# Nanobody recognition of a DUF167 domain-containing protein

The target is a DUF167 domain-containing protein from Thermoflavifilum, or possibly one domain of it.

Target sequence: MQTTLTIHVHAPARQARYRWLDTSTLKMHVCAPREKGKANEQLIADLASHLHLNKQDIQMVSGHTSTLKRVILPLSLEEIHQRMP

Starting nanobody (VHH) sequence: QVQLQESGGGLVQAGGSLRLSCAASERLSSNFLVGWFRQGPGKEREFAAAILVSGGSTYYADSVKGRFTISRDNDKNTVYLQMNSLKPDDTAVYYCAATYGGDYEYLRDDDYYDYWGQGTQVTVSS

Backbone model:
């Protein structure tokens, strides 16, 4: 089962946090700076932590240089919301 | 990448008025929140006003309610802050800020905003 999420990223943030903007769209705050892919790596790490996945299970399919990103997760949307309410 | 540029700052006598403008480098969609923050001499940056692009809902710090009005142009690249009845305590650098995904709960928190202008100085003389 795979789900594609749209993620709007704020970086750098003083506190990591997230909230749902709709059923498949997240706003995420990451504490890493934007430079040199660091915010992308931190975003993947934060998602993996929340969802109990390995980082390699998460695929960023667009938005590597943009605040608007799309990622593919090996979970149903229901499972994602259970782990990230 | 949204870029913001403030203008309209300057020196004004107490009781006077100024209108600040915040020009965005691209059209802000309906899900944007735009805010004004200010930093007075020796003070931390503080919230002044915000507008949700979508409904035009506006929010103000208590210290500016009734004196400041935030608004935006329907052609949508510009947000304004009309500042009336200015006091010396309003002296500050004023920053425009914006973020996608407006949220009432966090609109006063400067850490919430993704994009920032360079600031414009407002000086209110007594």
């Amino acid at each position: 089962m795979q789900t594609t999420l749209t993620i709007h990223v704020h970086a750098p943030a003083r506190q990591a946090r997230y909230r749902w903007l709709d059923t498949s769209t997240l706003k995420m705050h990451v504490c890493a700076p934007r430079e040199k892919g660091k915010a992308n790596e931190q975003l993947i790490a934060d998602l993996a932590s929340h969802l109990h996945l390995n980082k390699q299970d998460i695929q960023m399919v667009s938005g590597h240089t943009s605040t608007l990103k799309r990622v593919i997760l090996p979970l149903s949307l229901e499972e994602i919301h259970q782990r990230m309410p | 990448q949204v870029q913001l540029q403030e203008s309209g700052g300057g020196l004004v006598q107490a009781g006077g008025s100024l209108r600040l403008s915040c020009a965005a480098s691209e059209r802000l969609s309906s899900n944007f929140l735009v805010g004004w923050f200010r930093q007075g001499p020796g003070k931390e940056r503080e919230f002044a006003a915000a507008i949700l692009v979508s409904g035009g809902s506006t929010y103000y710090a208590d210290s500016v309610k009734g004196r400041f009005t935030i608004s935006r142009d329907n052609d949508k690249n510009t947000v304004y802050l009309q500042m009336n009845s200015l006091k010396p305590d309003d002296t500050a650098v004023y920053y425009c800020a914006a973020t996608y995904g407006g949220d009432y709960e966090y609109l006063r928190d400067d850490d919430y905003y993704d994009y920032w202008g360079q600031g414009t100085q407002v000086t209110v003389s007594s």

Numbering runs sequentially along each chain and follows no antibody scheme. The target's site comprises strand residues H8, H10, R17, Y18, R19, L21, K27 and H29, and loop residues P12, A13, R14 and Q15. The nanobody meets this basic surface with its CDR3 loop, which is rich in aspartate and tyrosine.

Every structure and outcome here is a computational prediction, and none comes from an experiment. Each round makes replacements in the working design, the best nanobody so far, and is compared with it. Replacements lie in CDR3 unless noted.

## 1. Y100D + Y106A + Y112E

Y100D + Y106A + Y112E is predicted to impair binding. The three tyrosines rest against target H8 and L21, R17, and H29, respectively, and the variant has no reliable pose. Added negative charge apparently cannot make up for the lost rings, even on a basic surface.

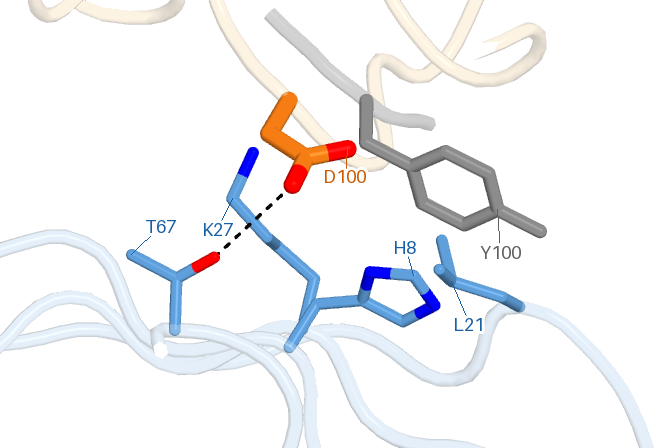
Y100D near target H8, L21 and K27, with the old side chain gray, the new one orange and target residues blue. Only one of the repeated predictions is pictured each time, with dashes for its possible hydrogen bonds; the text goes by what most predictions agree on, which may be fewer bonds.

## 2. D111M + Y113S + D114I

With D111M + Y113S + D114I, predicted binding is weaker. Binder D111 and D114 form salt bridges with target R14 and K27, respectively, and both hydrogen-bond to target H10, which binder Y113 only grazes. No dependable pose emerges, plausibly because nonpolar side chains cannot pair with those charges.

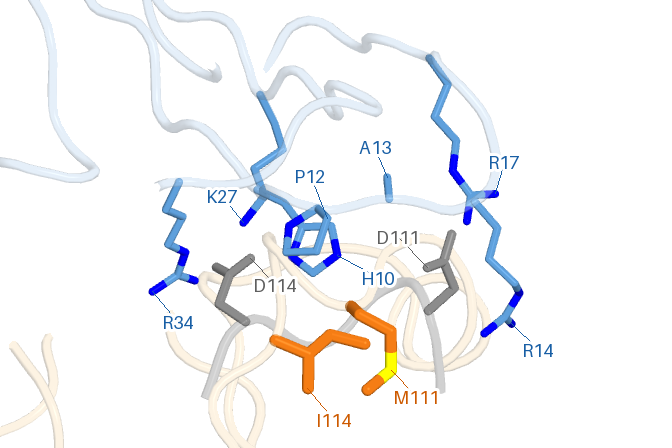
D111M and D114I, laid onto the working design's pose, near target H10, R14 and K27.

## 3. D111Y + D114S + Y115M

D111Y + D114S + Y115M is computed to be unfavorable. Hydroxyl groups take the place of the same two carboxylates, and the binder gives up the tyrosine that hydrogen-bonds to target T67. The pose is uncertain, suggesting that polarity alone may not substitute for charge.

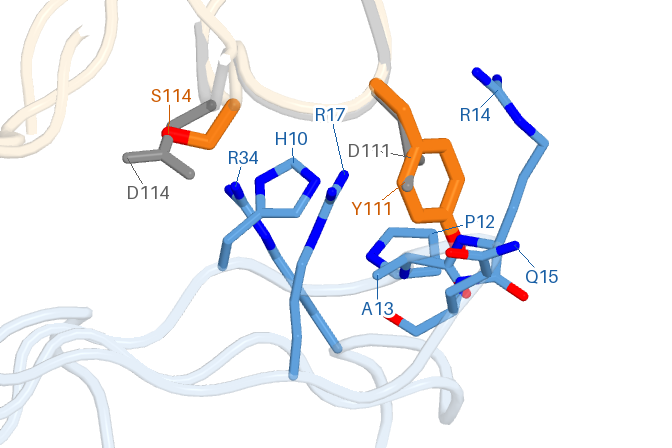
D111Y and D114S, overlaid on the working design's pose, beside target H10 and R14.

## 4. T99V + D103A

For T99V + D103A, predicted binding is weaker. Valine resembles threonine in shape but cannot keep its side-chain hydrogen bonding to target K27, and alanine cannot keep the salt bridge to target R19. With no trustworthy pose, either loss could be responsible.

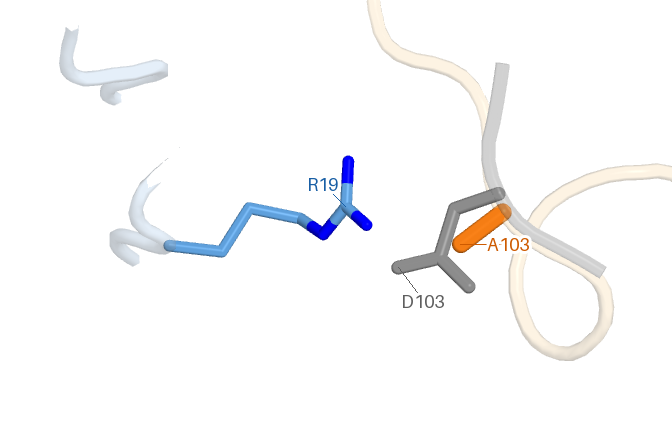
D103A beside target R19.

## 5. G102Y + D111E + Y112H

G102Y + D111E + Y112H is predicted to impair binding. A ring replaces a glycine that skims target R19, the acid facing target R14 lengthens, and the ring against target H29 shrinks. The variant cannot be placed with confidence, although it keeps its acidic groups.

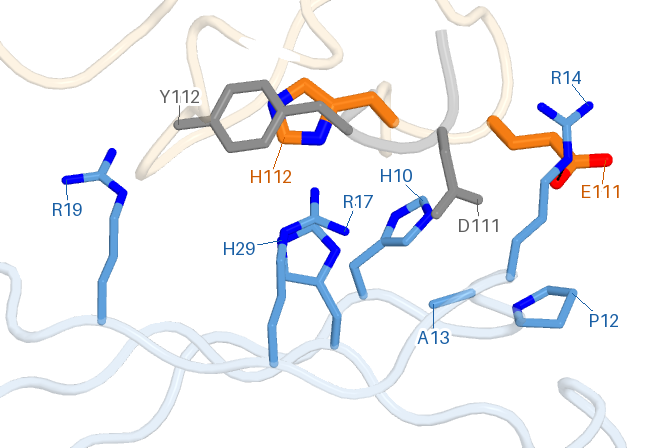
D111E and Y112H near target R14, R19 and H29.

## 6. Y100I + Y106W + Y112W

Y100I + Y106W + Y112W is predicted to improve binding greatly, and becomes the working design. Binder I100 preserves the contacts with target H8 and L21 and the backbone hydrogen bond to K27. Binder W106 spans target R17 and now R19, while W112 extends from target H29 to R19 and K27, adding a backbone hydrogen bond to the lysine.

Binder E105 gains a salt bridge to target R19, and D114 loses its bridge to target K27. Broad indole rings suit the flat guanidinium groups and long aliphatic stems of basic residues, which may explain the gain, though the three replacements share the credit.

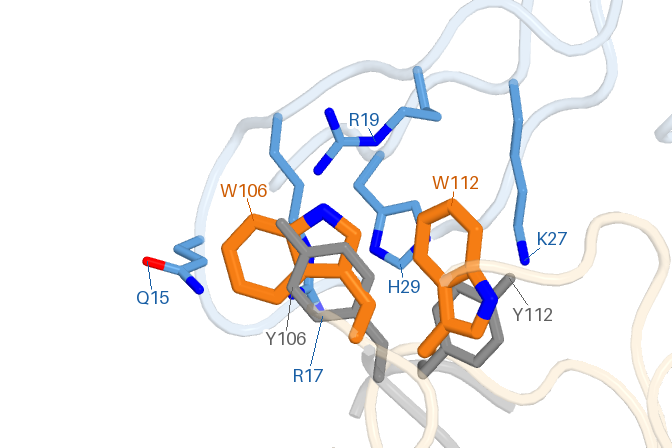
Y112W and Y106W among target R17, R19, K27 and H29.

## 7. N31R + I100L + W112Y

Predicted binding is much weaker with N31R + I100L + W112Y, and no reliable pose remains. Binder N31, in CDR1, has no lasting target contact. The smaller ring at 112, altered branching beside target H8 and L21, or extra positive charge could each contribute.

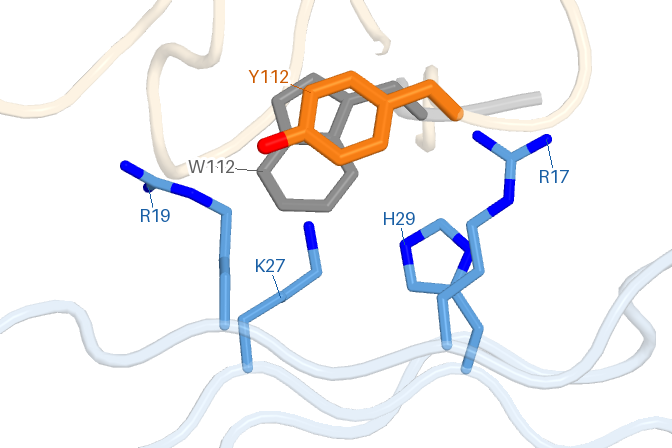
W112Y near target R19, K27 and H29.

## 8. D111F + Y113M + D114E

D111F + Y113M + D114E is computed to be strongly unfavorable. Binder D111 pairs with target R14 and R17 and hydrogen-bonds to the backbone of R14, roles a phenyl ring cannot fill. Binder Y113 and D114 both adjoin target H10. The pose is unresolved, so the cause stays uncertain.

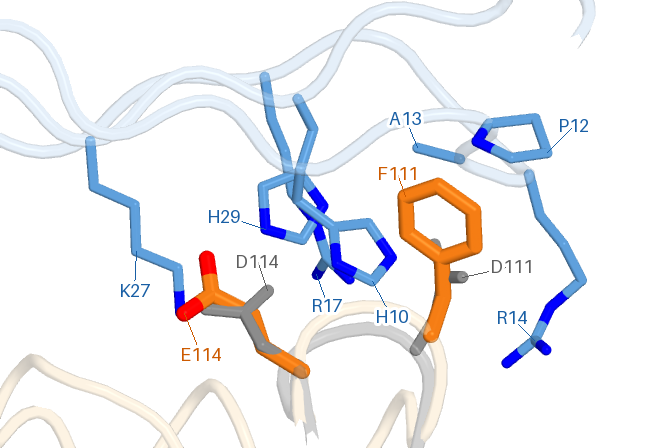
D111F and D114E, superposed on the working design's pose, near target H10, R14 and R17.

## 9. G102F + D103A

G102F + D103A is predicted to improve binding, and both replacements enter the working design. Binder F102 and A103 only brush target R19, so the salt bridge from 103 disappears, while binder D114 regains its bridge to target K27. These contacts do not clearly explain the gain. D103A also appears in round 4, with the opposite outcome, but here binder E105 and both tryptophans already engage target R19, perhaps making the aspartate dispensable.

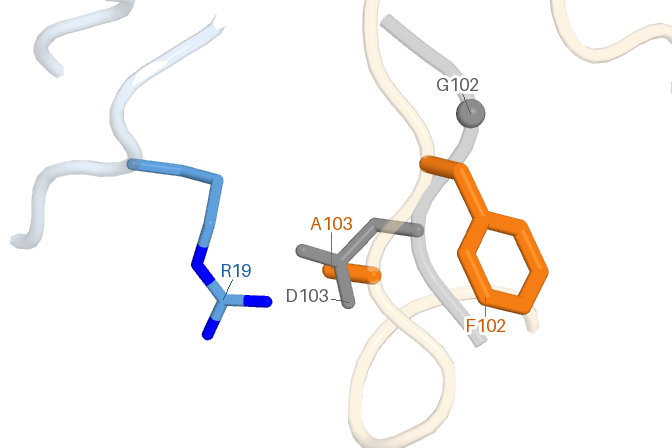
D103A and G102F beside target R19.

## 10. T99S + W112Y

T99S + W112Y is computed to be unfavorable. Binder S99 keeps the hydrogen bond to target K27, and Y112 still engages that lysine but loses target R19 and H29. Binder A103 settles against target R19, while I100 leaves target L21. Reduced coverage of the strands is a likely cause.

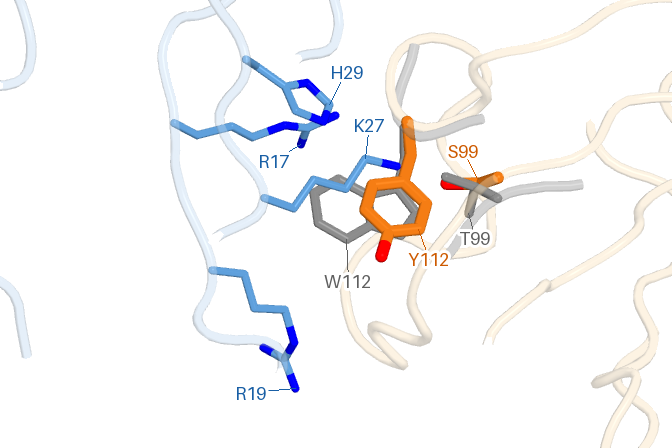
W112Y and T99S near target R19, K27 and H29.

## 11. T99P + R108S + W112Y

With T99P + R108S + W112Y, predicted binding is far weaker. Proline cannot hydrogen-bond to target K27 as threonine does, and binder Y112 retains only its backbone bond to that residue. Binder I100 again loses target L21. Position 108 makes no stable contact either way, so the losses around the lysine seem more important.

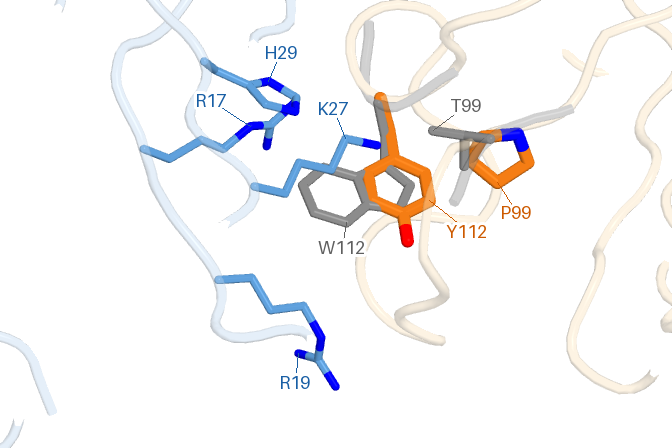
W112Y and T99P around target K27 and H29.

## 12. T99P + A103D + W112Y

T99P + A103D + W112Y is predicted to impair binding severely. Binder D103 restores its salt bridge to target R19, but E105, W106 and residue 112 all lose that arginine. The hydrogen bond from 99 and the contacts with target L21 and H29 also go. The recovered ion pair appears to be poor compensation.

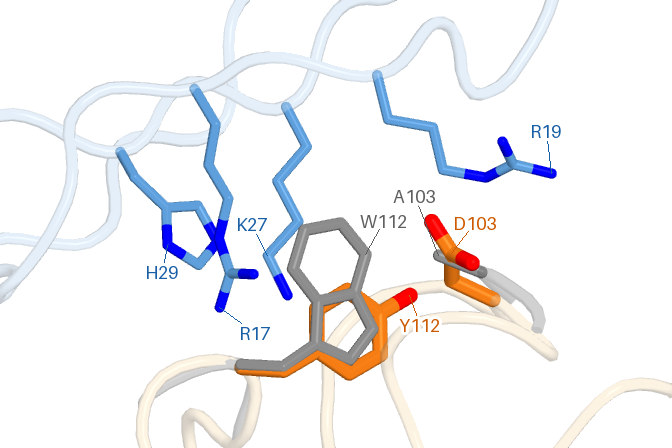
W112Y and A103D near target R17, R19 and K27.

## 13. S29F + F32D + T99E

S29F + F32D + T99E is computed to be highly unfavorable. The two CDR1 positions make no persistent target contact before or after. Despite its complementary charge, binder E99 loses the hydrogen bond to target K27 and forms no salt bridge. Binder W112 gains target R17, but I100 loses target L21 and D111 its backbone bond to target H10, suggesting a shifted loop.

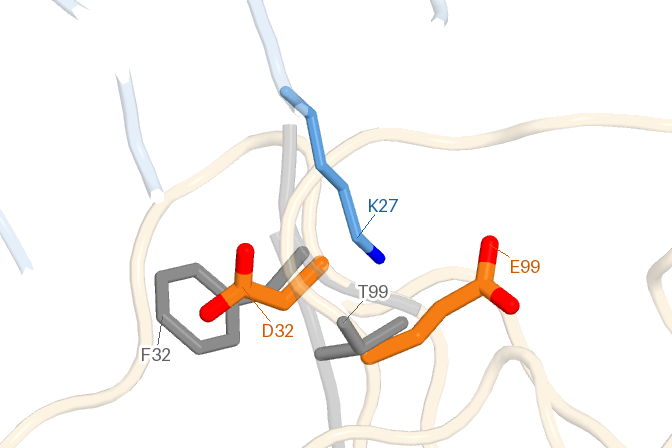
T99E and F32D, shown with target K27.

## 14. D110Q + W112L + Y113H

For D110Q + W112L + Y113H, predicted binding is much weaker, with no credible pose. Glutamine removes a charge paired with target R14, and leucine probably covers less of target R19, K27 and H29 than tryptophan. Binder Y113 has only marginal contact with target H10 to lose.

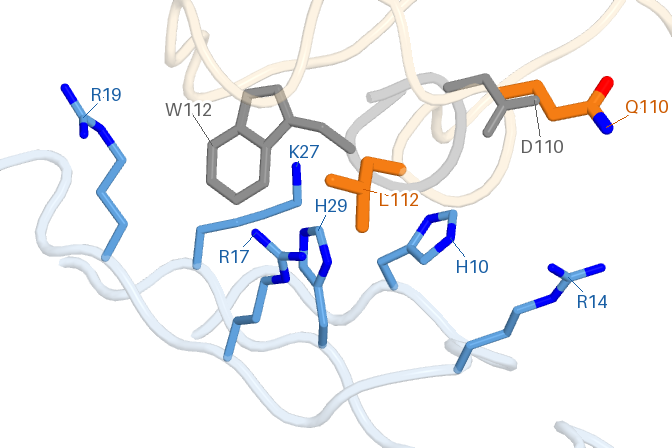
W112L and D110Q near target R14, R19, K27 and H29.

## 15. D110Y + W112E

D110Y + W112E is predicted to impair binding sharply. Binder Y110 leans on target R14 in place of a salt bridge, while E112 trades the indole's packing for bridges to target R17, R19 and K27. Binder G101 and A103 gain contact with target R19, but E105 and D111 lose arginine partners, and I100 its backbone bond to target K27. The glutamate may simply compete with neighboring acids.

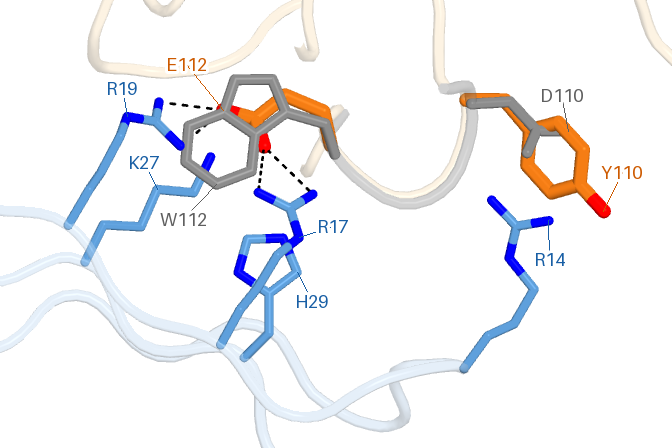
W112E and D110Y among target R14, R17, R19 and K27.

## 16. D111M + D114N

Predicted binding is far weaker with D111M + D114N, and the pose is indeterminate. Binder D111 and D114 pair with target R17 and K27, respectively, and both bond to target H10. Asparagine preserves shape but not charge. With position 113 untouched, the result points to this aspartate pair without separating its members.

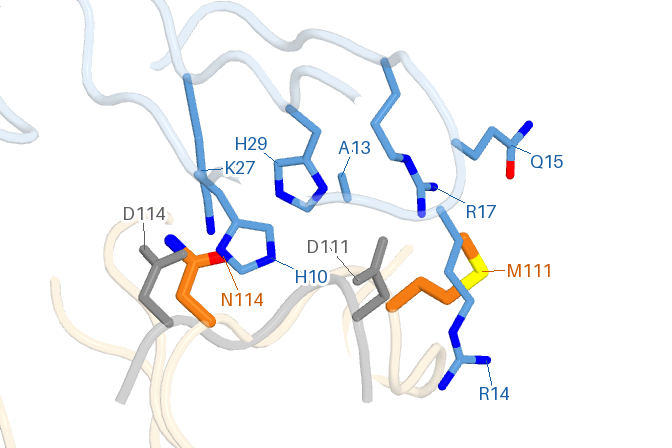
D111M and D114N near target H10, R17 and K27.

## 17. I100A + W106F + W112F

I100A + W106F + W112F is computed to be very unfavorable. All three side chains stay hydrophobic but shrink, offering less surface to target H8, L21, R17, R19, K27 and H29. No firm pose is found, so size probably matters as well as nonpolar character.

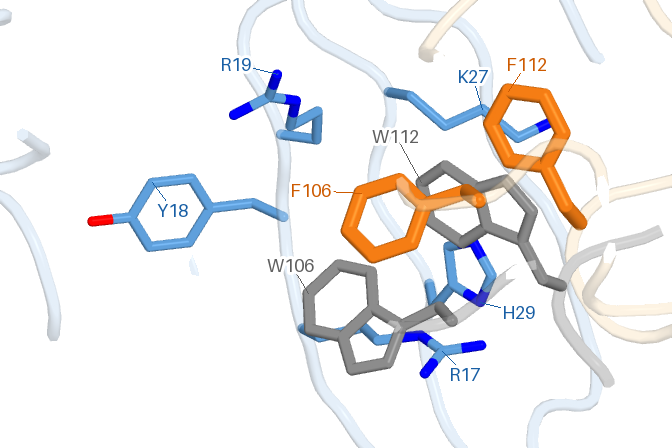
W112F and W106F near target R17, R19 and H29.

## 18. G101F + W106R + D109Y

G101F + W106R + D109Y is predicted to impair binding markedly. It adds bulk near target L21, puts a cation where tryptophan covers target R17 and R19, and removes an acid bridging target R14 and R17. Crowding and repulsion are plausible, but no reliable pose is available to show them.

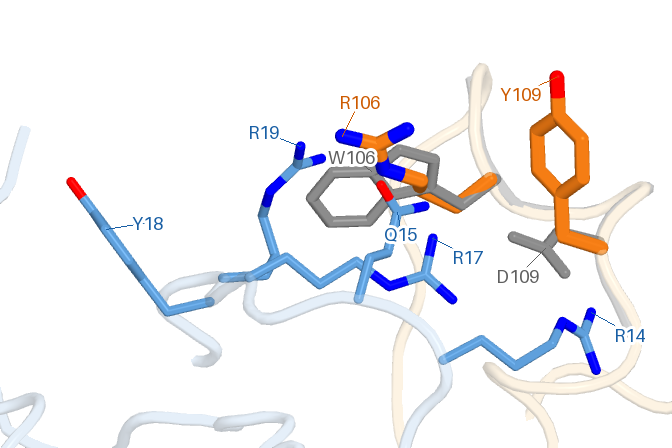
W106R and D109Y, placed on the working design's pose, near target R14, R17 and R19.

## 19. W106D + D110W + W112Y

With W106D + D110W + W112Y, predicted binding is much weaker. An acid replaces the ring over target R17 and R19, a ring replaces the acid at target R14, and residue 112 shrinks. The variant has no convincing pose, suggesting that acids and aromatics are not interchangeable here.

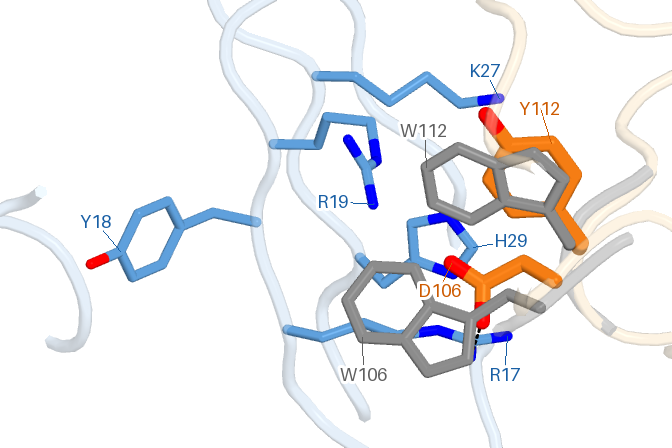
W112Y and W106D near target R17, R19 and K27.

## The resulting design

The best design is that of round 9, carrying Y100I + G102F + D103A + Y106W + Y112W. Its predicted binding is far stronger than that of the starting nanobody, and its modelled interface is moderately confident.

Final sequence: QVQLQESGGGLVQAGGSLRLSCAASERLSSNFLVGWFRQGPGKEREFAAAILVSGGSTYYADSVKGRFTISRDNDKNTVYLQMNSLKPDDTAVYYCAATIGFAYEWLRDDDWYDYWGQGTQVTVSS

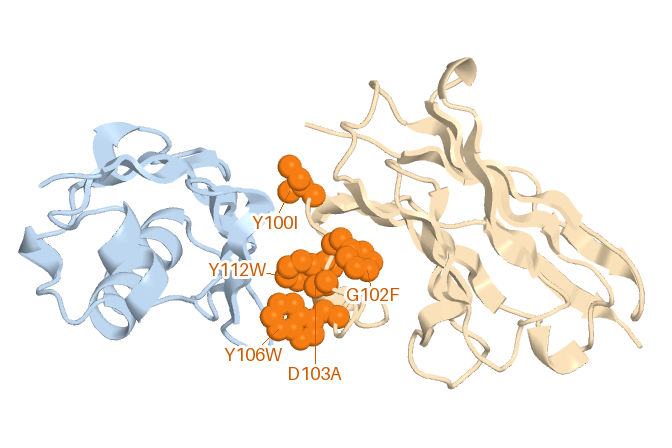
The whole final complex, with the target pale blue, the binder pale orange and side chains that differ from the start as orange spheres.

## What the target asks of a binder

The predictions favor large hydrophobic side chains over the target's strands: binder W112 across target R19, K27 and H29, W106 over R17 and R19, and I100 against H8 and L21. They favor acids around these, with binder D109, D110 and D111 at target R14 and R17, E105 at R19, and D114 at H10 and K27. A small hydroxyl side chain at binder 99 suits target K27, and F102 with A103 is favored as a pair despite little direct contact.

The predictions disfavor shrinking the tryptophans or exchanging them for charges, disturbing the aspartates at 109–111 and 114, and removing the hydroxyl at 99. Because replacements always come in groups, these preferences are inferences. Taken together, they favor broad packing supported by well-placed acids over adding salt bridges at the expense of that packing.